The target is a bacterial mRNA interferase.

Target sequence: MHKEARRGDIWYVDWSPGRGSEQTGLRPAVIIQTDAANCNPRYPNTIVLTISTKGKAVPFHVPVNPSGGNGLQEKSFVKCEQILTISKERLIRRAGCLDDEQMEVVAAAIRRVLET

Starting antibody Fv, numbered sequentially along each chain: VH: EVKLVESGGGLVQPGGSRKLSCAASGFTFSDYHMAWVRQAPGKGPEWVAFIKDDGGLKYYADTVTGRFTISRENAKNTLYLEMSSLRSEDTAMYYCARIDFYITPVGVMDYWGQGTSVTVSS VL: DVVMTQTPLSLPVSLGDQASISCRSSQSLLAENLGNVLHWYLQKPGQSPKLLIYKASNRFSGVPDRFSGSGSGTDFTLKISRVEAEDLGVYFCSQTLQYPWTFGGGTKLEIK

This is the structural model for those sequences.
Amino acid sequence: MHKEARRGDIWYVDWSPGRGSEQTGLRPAVIIQTDAANCNPRYPNTIVLTISTKGKAVPFHVPVNPSGGNGLQEKSFVKCEQILTISKERLIRRAGCLDDEQMEVVAAAIRRVLET
Amino acid sequence: EVKLVESGGGLVQPGGSRKLSCAASGFTFSDYHMAWVRQAPGKGPEWVAFIKDDGGLKYYADTVTGRFTISRENAKNTLYLEMSSLRSEDTAMYYCARIDFYITPVGVMDYWGQGTSVTVSS
Amino acid sequence: DVVMTQTPLSLPVSLGDQASISCRSSQSLLAENLGNVLHWYLQKPGQSPKLLIYKASNRFSGVPDRFSGSGSGTDFTLKISRVEAEDLGVYFCSQTLQYPWTFGGGTKLEIK
Repeated sequence: MHKEARRGDIWYVDWSPGRGSEQTGLRPAVIIQTDAANCNPRYPNTIVLTISTKGKAVPFHVPVNPSGGNGLQEKSFVKCEQILTISKERLIRRAGCLDDEQMEVVAAAIRRVLET
Repeated sequence: EVKLVESGGGLVQPGGSRKLSCAASGFTFSDYHMAWVRQAPGKGPEWVAFIKDDGGLKYYADTVTGRFTISRENAKNTLYLEMSSLRSEDTAMYYCARIDFYITPVGVMDYWGQGTSVTVSS
Repeated sequence: DVVMTQTPLSLPVSLGDQASISCRSSQSLLAENLGNVLHWYLQKPGQSPKLLIYKASNRFSGVPDRFSGSGSGTDFTLKISRVEAEDLGVYFCSQTLQYPWTFGGGTKLEIK
């Protein structure tokens, strides 16, 4: 049972804007934080990229087709410019993971966006 | 077989307090988020509270916020609802429900207990 | 809050009839990668609600195929192709897309 978030995982995240909001924004995200921090129970946060079905033709929106391995239901985009630190408590359910090849494309896009 | 058994209800005066329990069996309790839902006589259900599987995230309906506290003891397979400052409009059958996130990531209350009755009457 | 409105409030039928129950939400329940976050329950007299349909059209385990759900966005329908005695009770629609989770007021399916 994988209850810990690991790099490359896709999780459904509770994106409740503004706390006490009447709206729950349950949306998928991919974990990009190193597993040394993800698997450390004393570190409460992780780092994600948002996933949505609304992508643009830009190099840092990485297309991902639905698969049994990634748990997505629609053609989606990993938005590599939308880098967010969130509390691990907001991780509601694991959907699956990106494969190694897709994670390398995502990693390259992150490096491009951050100029590293 | 999934089984949820609520207890702790009864007659309470306005302003009083109660602690409800829900005993779970037939599934790995710590793998599931849980909810409390209530139903006043002759009305539709009203969601009361949500708790994440590890207890780390909790949400409440506005009608109970500040008065009710949801909690869980995973080692005892038990869900709780502490109710204080009770009002006549809190009179209802109180159900615990399992939230299944495995058949759908949205979550759905797939199994409900039989309920425990709380009556707030002066 | 998402308001769930069911019609009719009462639906008298004869056994073997087709029954159709409507649920309308005040906001769209269609969400990316989640589909339509609308569920249907049956509450028989003296019992707690039992899940029938999740995500508008998926039958829960053990639910007969005479039950079907349809609709999208704000308008949803539950159909029973041939009503049996065990189908009698109150039907509720429910959404779990956003907090607070809300339910319709119910439709009582009863014998003429």

All structures and outcomes here are computed from predictions of the binding interface, and none has been measured.

Problem: Heavy Lys52, in CDR-H2, rests against the target's Glu89 and Ile92 and hydrogen-bonds to the backbone of its Leu91. Does heavy Lys52Ser weaken binding?

Solution: Yes, predicted binding is far weaker, and the starting design remains the baseline. The variant cannot be placed reliably on the target, so its contacts are unknown. Serine is probably too short to replace lysine's packing and backbone bond.

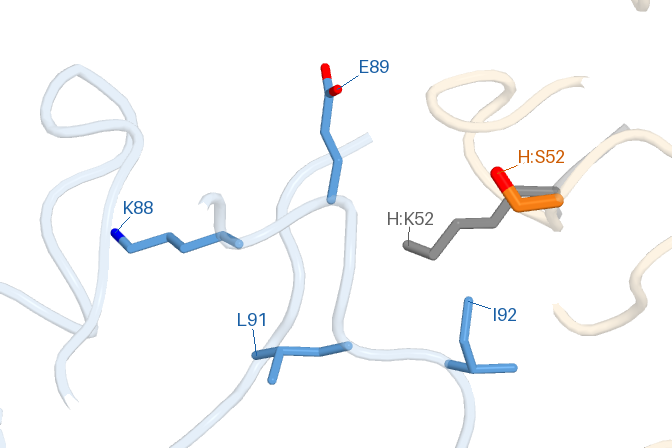
Heavy Lys52Ser near the target's Lys88, Glu89, Leu91 and Ile92, with the old side chain gray, the new one orange and target residues blue. Here and below, any dashes link polar atoms that lie close in one sampled model; the discussion ignores those that don't recur across predictions.

Problem: Heavy Val106, in CDR-H3, grazes the target's Leu26, and light Leu97, in CDR-L3, grazes its Thr24. I only have budget for variants that improve binding. Does heavy Val106Ala + light Leu97Val qualify?

Solution: It qualifies; predicted binding goes up, and this becomes the baseline. Heavy Ala106 still brushes Leu26, light Val97 makes no lasting contact, and light Asn33 now packs against the target's Pro28. Smaller side chains may let the loops settle closer, but neither swap can be credited alone.

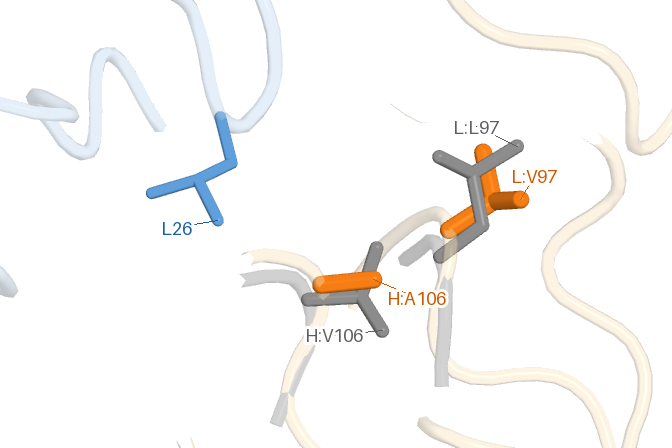
Heavy Val106Ala + light Leu97Val, with the target's Leu26.

Problem: Heavy Phe101, in CDR-H3, lies against the target's Ile92 and Arg93 and bonds to Arg93 through its own backbone. I'm tempted to drop heavy Phe101Met from the panel. Would that mean missing a better binder?

Solution: No, it is predicted to bind about the same, so the baseline stands. Methionine keeps the Arg93 contacts but leaves Ile92, which heavy His33 now packs against. Light Glu32 also loses a salt bridge to the target's Lys54. A flexible hydrophobic chain seems an adequate substitute for the ring.

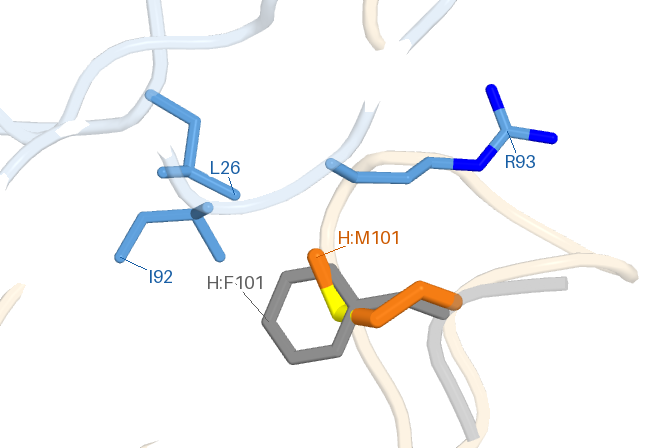
Heavy Phe101Met beside the target's Leu26, Ile92 and Arg93.

Problem: Heavy Ser30, in CDR-H1, makes a hydrogen bond from its backbone to the target's Lys3. Would heavy Ser30Val be a gain or a loss for binding?

Solution: Neither one, as modelled, and the swap is not kept. Valine has no persistent contact with the target, which suggests that the bond to Lys3 contributes little.

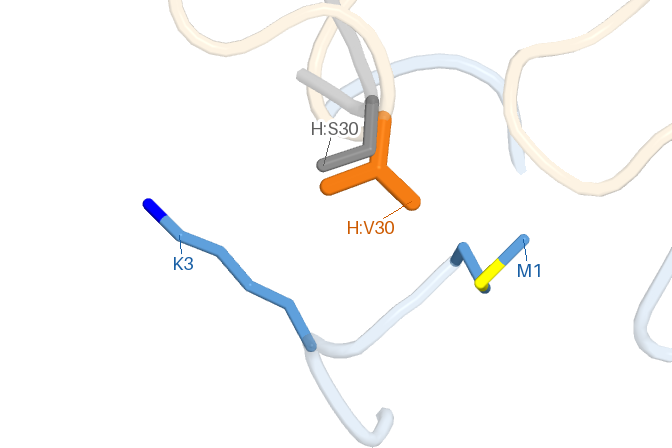
Heavy Ser30Val near the target's Met1 and Lys3.

Problem: Heavy Asp54, in CDR-H2, has no stable contact with the target. Does heavy Asp54Thr weaken binding?

Solution: No, it strengthens predicted binding and joins the baseline. Threonine hydrogen-bonds to the target's Glu89, and heavy Lys52 gains a salt bridge to that same residue. The aspartate probably repelled Glu89 or competed for the lysine, whereas a neutral hydroxyl can donate a bond to the carboxylate.

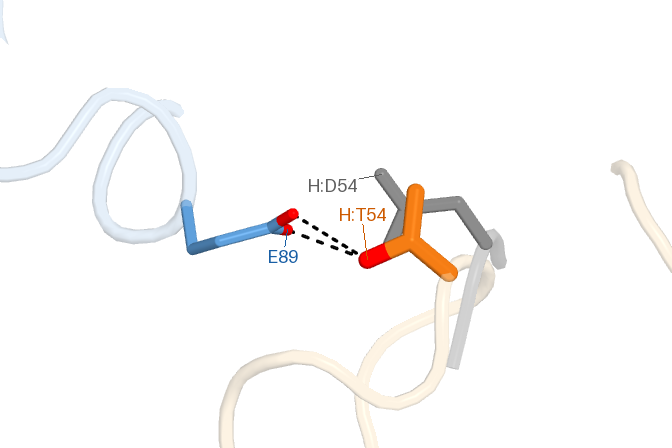
Heavy Asp54Thr beside the target's Glu89.

Problem: In the current baseline, heavy Phe101 packs against the target's Ile92 and Arg93. If I can only pay for improvements, does heavy Phe101Trp qualify?

Solution: It doesn't; computed binding is flat, and phenylalanine stays. Tryptophan covers the same residues and makes a backbone hydrogen bond to Arg93. Taken with methionine, this suggests that the site accepts various large hydrophobic side chains without rewarding extra bulk.

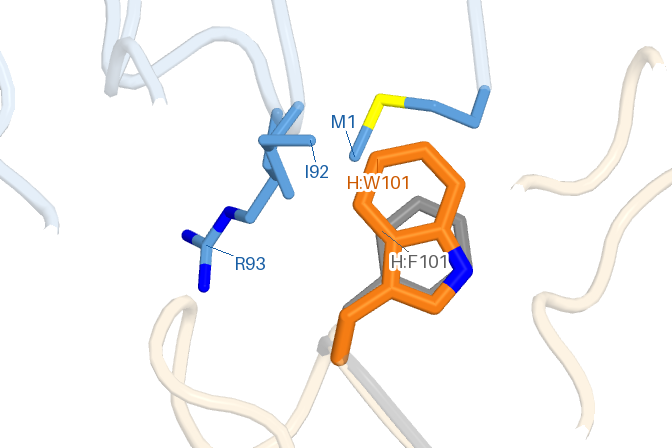
Heavy Phe101Trp among the target's Met1, Ile92 and Arg93.

Problem: Heavy Asp31, in CDR-H1, touches the target's Met1 and forms a salt bridge with its Lys3. Heavy Leu57, in CDR-H2, skims the target's Asp14, Glu89, Arg90 and Ile92. Would I miss a better binder by dropping heavy Asp31Lys + heavy Leu57Arg?

Solution: No, drop it; predicted binding declines, and the baseline holds. Heavy Lys31 loses the salt bridge and only brushes the target's Met1 and His2. Heavy Arg57 bonds to the target's Ser16 backbone and packs against Glu89 and Arg90, but brings its positive charge close to that of Arg90. Heavy Lys52 also loses its bond to the Glu89 backbone. Either charge change could be responsible, since the swaps come together.

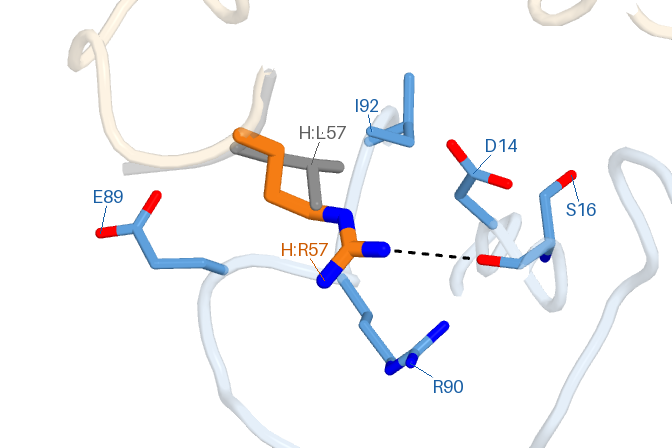
Heavy Leu57Arg near the target's Asp14, Ser16, Glu89, Arg90 and Ile92.

Problem: Heavy Tyr102, in CDR-H3, leans on the target's Met1. Would heavy Tyr102Gln be a gain or a loss?

Solution: Neither is predicted, so tyrosine stays. Glutamine gives up Met1 and bonds through its backbone to the target's Arg93. Heavy Lys52 adds a bond to the target's Lys88 backbone, and light Tyr99 meets its Thr24. These shifts bring no net benefit, and the Met1 contact appears dispensable.

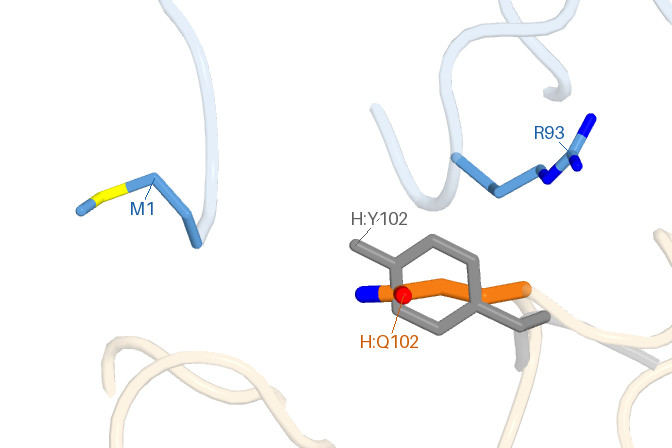
Heavy Tyr102Gln with the target's Met1 and Arg93.

Problem: Light Leu34, in CDR-L1, sits against the target's Tyr12 and Leu26. Does light Leu34Ile weaken binding?

Solution: No, modelled binding looks unaffected, and the baseline is unchanged. Isoleucine packs against the same residues. This hydrophobic strand surface apparently tolerates either branching pattern in a side chain of this size.

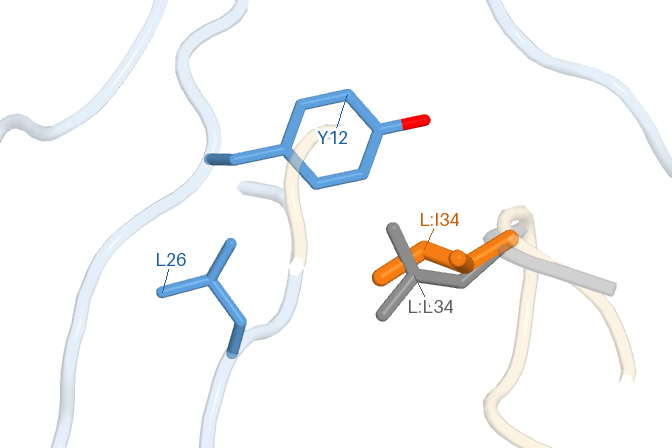
Light Leu34Ile beside the target's Tyr12 and Leu26.

Problem: Heavy Tyr102 still rests on the target's Met1. My budget covers only stronger binders. Does heavy Tyr102Leu qualify?

Solution: It doesn't; predicted binding stays level, and the swap is set aside. Leucine leaves Met1 and only grazes the target's Arg93. Since aromatic, polar and aliphatic residues fare alike here, this side chain probably carries little of the interface.

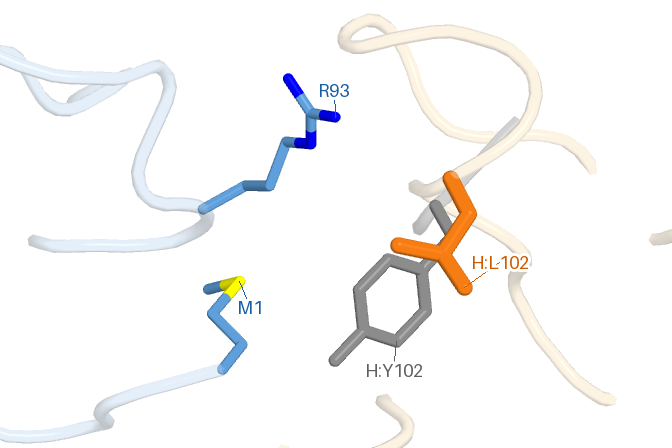
Heavy Tyr102Leu with the target's Met1 and Arg93.

Problem: Heavy Lys52 now packs against the target's Glu89, forms a salt bridge with it, and bonds to the backbones of Glu89 and Leu91. I'm tempted to drop heavy Lys52Tyr. Would that mean missing a better binder?

Solution: No, drop it; computed binding falls, and lysine stays. Tyrosine packs against the target's Asp14 and Glu89 and hydrogen-bonds to Asp14, but the salt bridge and backbone bonds disappear. Heavy Tyr59 loses its own hold on Asp14, and heavy Phe101 stops packing against Arg93. New contacts from heavy Leu57 to Arg90 and from the heavy Tyr102 backbone to Arg93 do not compensate. With both serine and tyrosine faring worse, the site likely needs lysine's slender reach and charged tip.

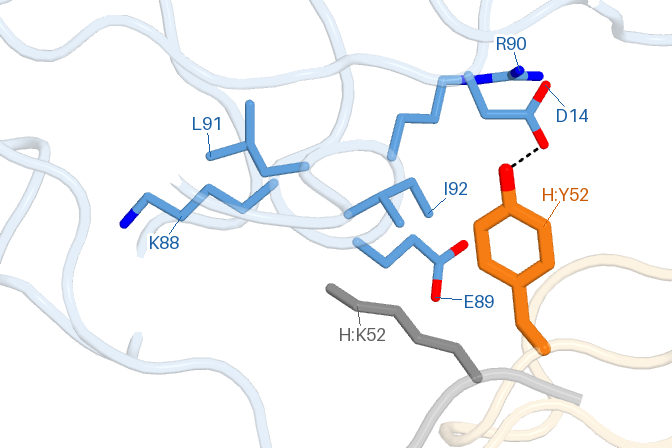
Heavy Lys52Tyr among the target's Asp14, Lys88, Glu89, Arg90, Leu91 and Ile92.

Problem: Heavy Leu57 makes only glancing contact with the target's Asp14, Glu89, Arg90 and Ile92. Would heavy Leu57Phe be a gain or a loss?

Solution: Neither one in the prediction, so leucine is retained. The ring packs against Asp14, Glu89 and Arg90, and heavy Lys52 gains a bond to the target's Lys88 backbone. Covering charged residues with a nonpolar ring may simply earn little.

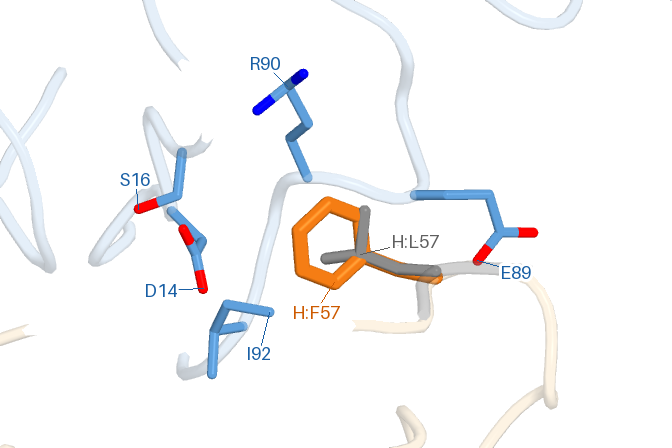
Heavy Leu57Phe near the target's Asp14, Ser16, Glu89, Arg90 and Ile92.

Problem: Heavy Ala106 lightly touches the target's Leu26. Does heavy Ala106Pro weaken binding?

Solution: No, predicted binding looks unaffected, and alanine stays. Proline brushes Leu26 in the same way, while light Asn33 gains a backbone hydrogen bond to the target's Gln73. The loop seems to accommodate proline's rigidity without benefiting from it.

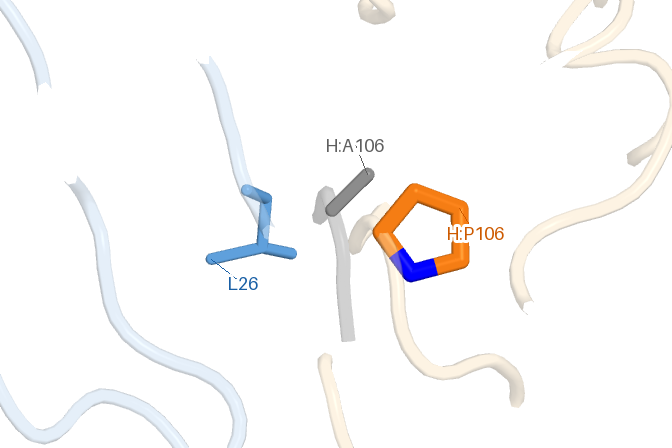
Heavy Ala106Pro beside the target's Leu26.

Problem: Light Lys55, in CDR-L2, just reaches the target's Gln73. With budget only for improved binders, does light Lys55Asn qualify?

Solution: It qualifies; predicted binding rises, and this becomes the baseline. Asparagine makes no lasting target contact, while heavy Lys52 gains a bond to the target's Lys88 backbone. That bond also appears in variants that bring no improvement, so the contacts do not explain this gain.

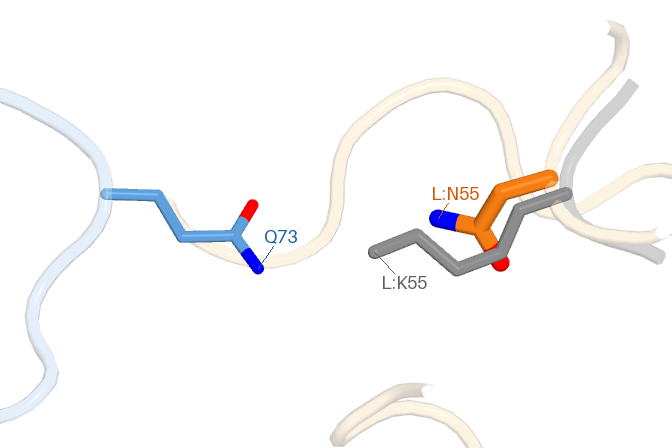
Light Lys55Asn near the target's Gln73.

The best design carries heavy Asp54Thr + heavy Val106Ala + light Leu97Val + light Lys55Asn. It has a confidently modelled interface and is predicted to bind far better than the starting design.

Final sequence: VH: EVKLVESGGGLVQPGGSRKLSCAASGFTFSDYHMAWVRQAPGKGPEWVAFIKDTGGLKYYADTVTGRFTISRENAKNTLYLEMSSLRSEDTAMYYCARIDFYITPAGVMDYWGQGTSVTVSS VL: DVVMTQTPLSLPVSLGDQASISCRSSQSLLAENLGNVLHWYLQKPGQSPKLLIYNASNRFSGVPDRFSGSGSGTDFTLKISRVEAEDLGVYFCSQTVQYPWTFGGGTKLEIK

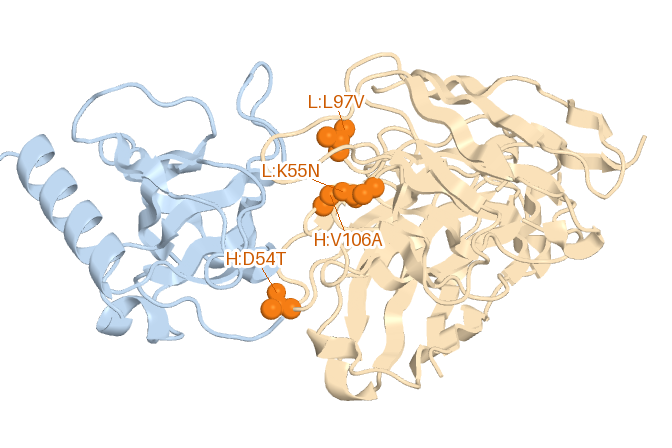
The whole final complex, with the target pale blue, the binder pale orange and side chains that differ from the start shown as orange spheres.

The predictions favor a binder that grips the target from Lys88 to Arg93. Heavy 52 does best as lysine, pairing with Glu89 and bonding to the nearby backbone, and heavy 54 does better as threonine, a neutral hydrogen-bond donor, than as aspartate. Large hydrophobic residues suit heavy 101 against Arg93, and leucine or isoleucine suits light 34 against Tyr12 and Leu26.

Other contacts come from positions that are never varied, so their preferences are untested. Heavy His33 holds the target's Ile92, heavy Tyr59 bonds to Asp14, heavy Pro105 packs against Tyr12, and light Glu32 bonds to Thr53. Light Asn33 bonds to the target's Tyr12, Gln73, Glu74 and Ser76.

At the margins, the predictions favor asparagine at light 55 and, as a pair, smaller residues at heavy 106 and light 97. They argue against serine or tyrosine at heavy 52, an acid near the target's Glu89, and positive charges introduced together at heavy 31 and 57. Extra bulk at heavy 57 or 101 and the swaps tried at heavy 30 and 102 bring no predicted gain.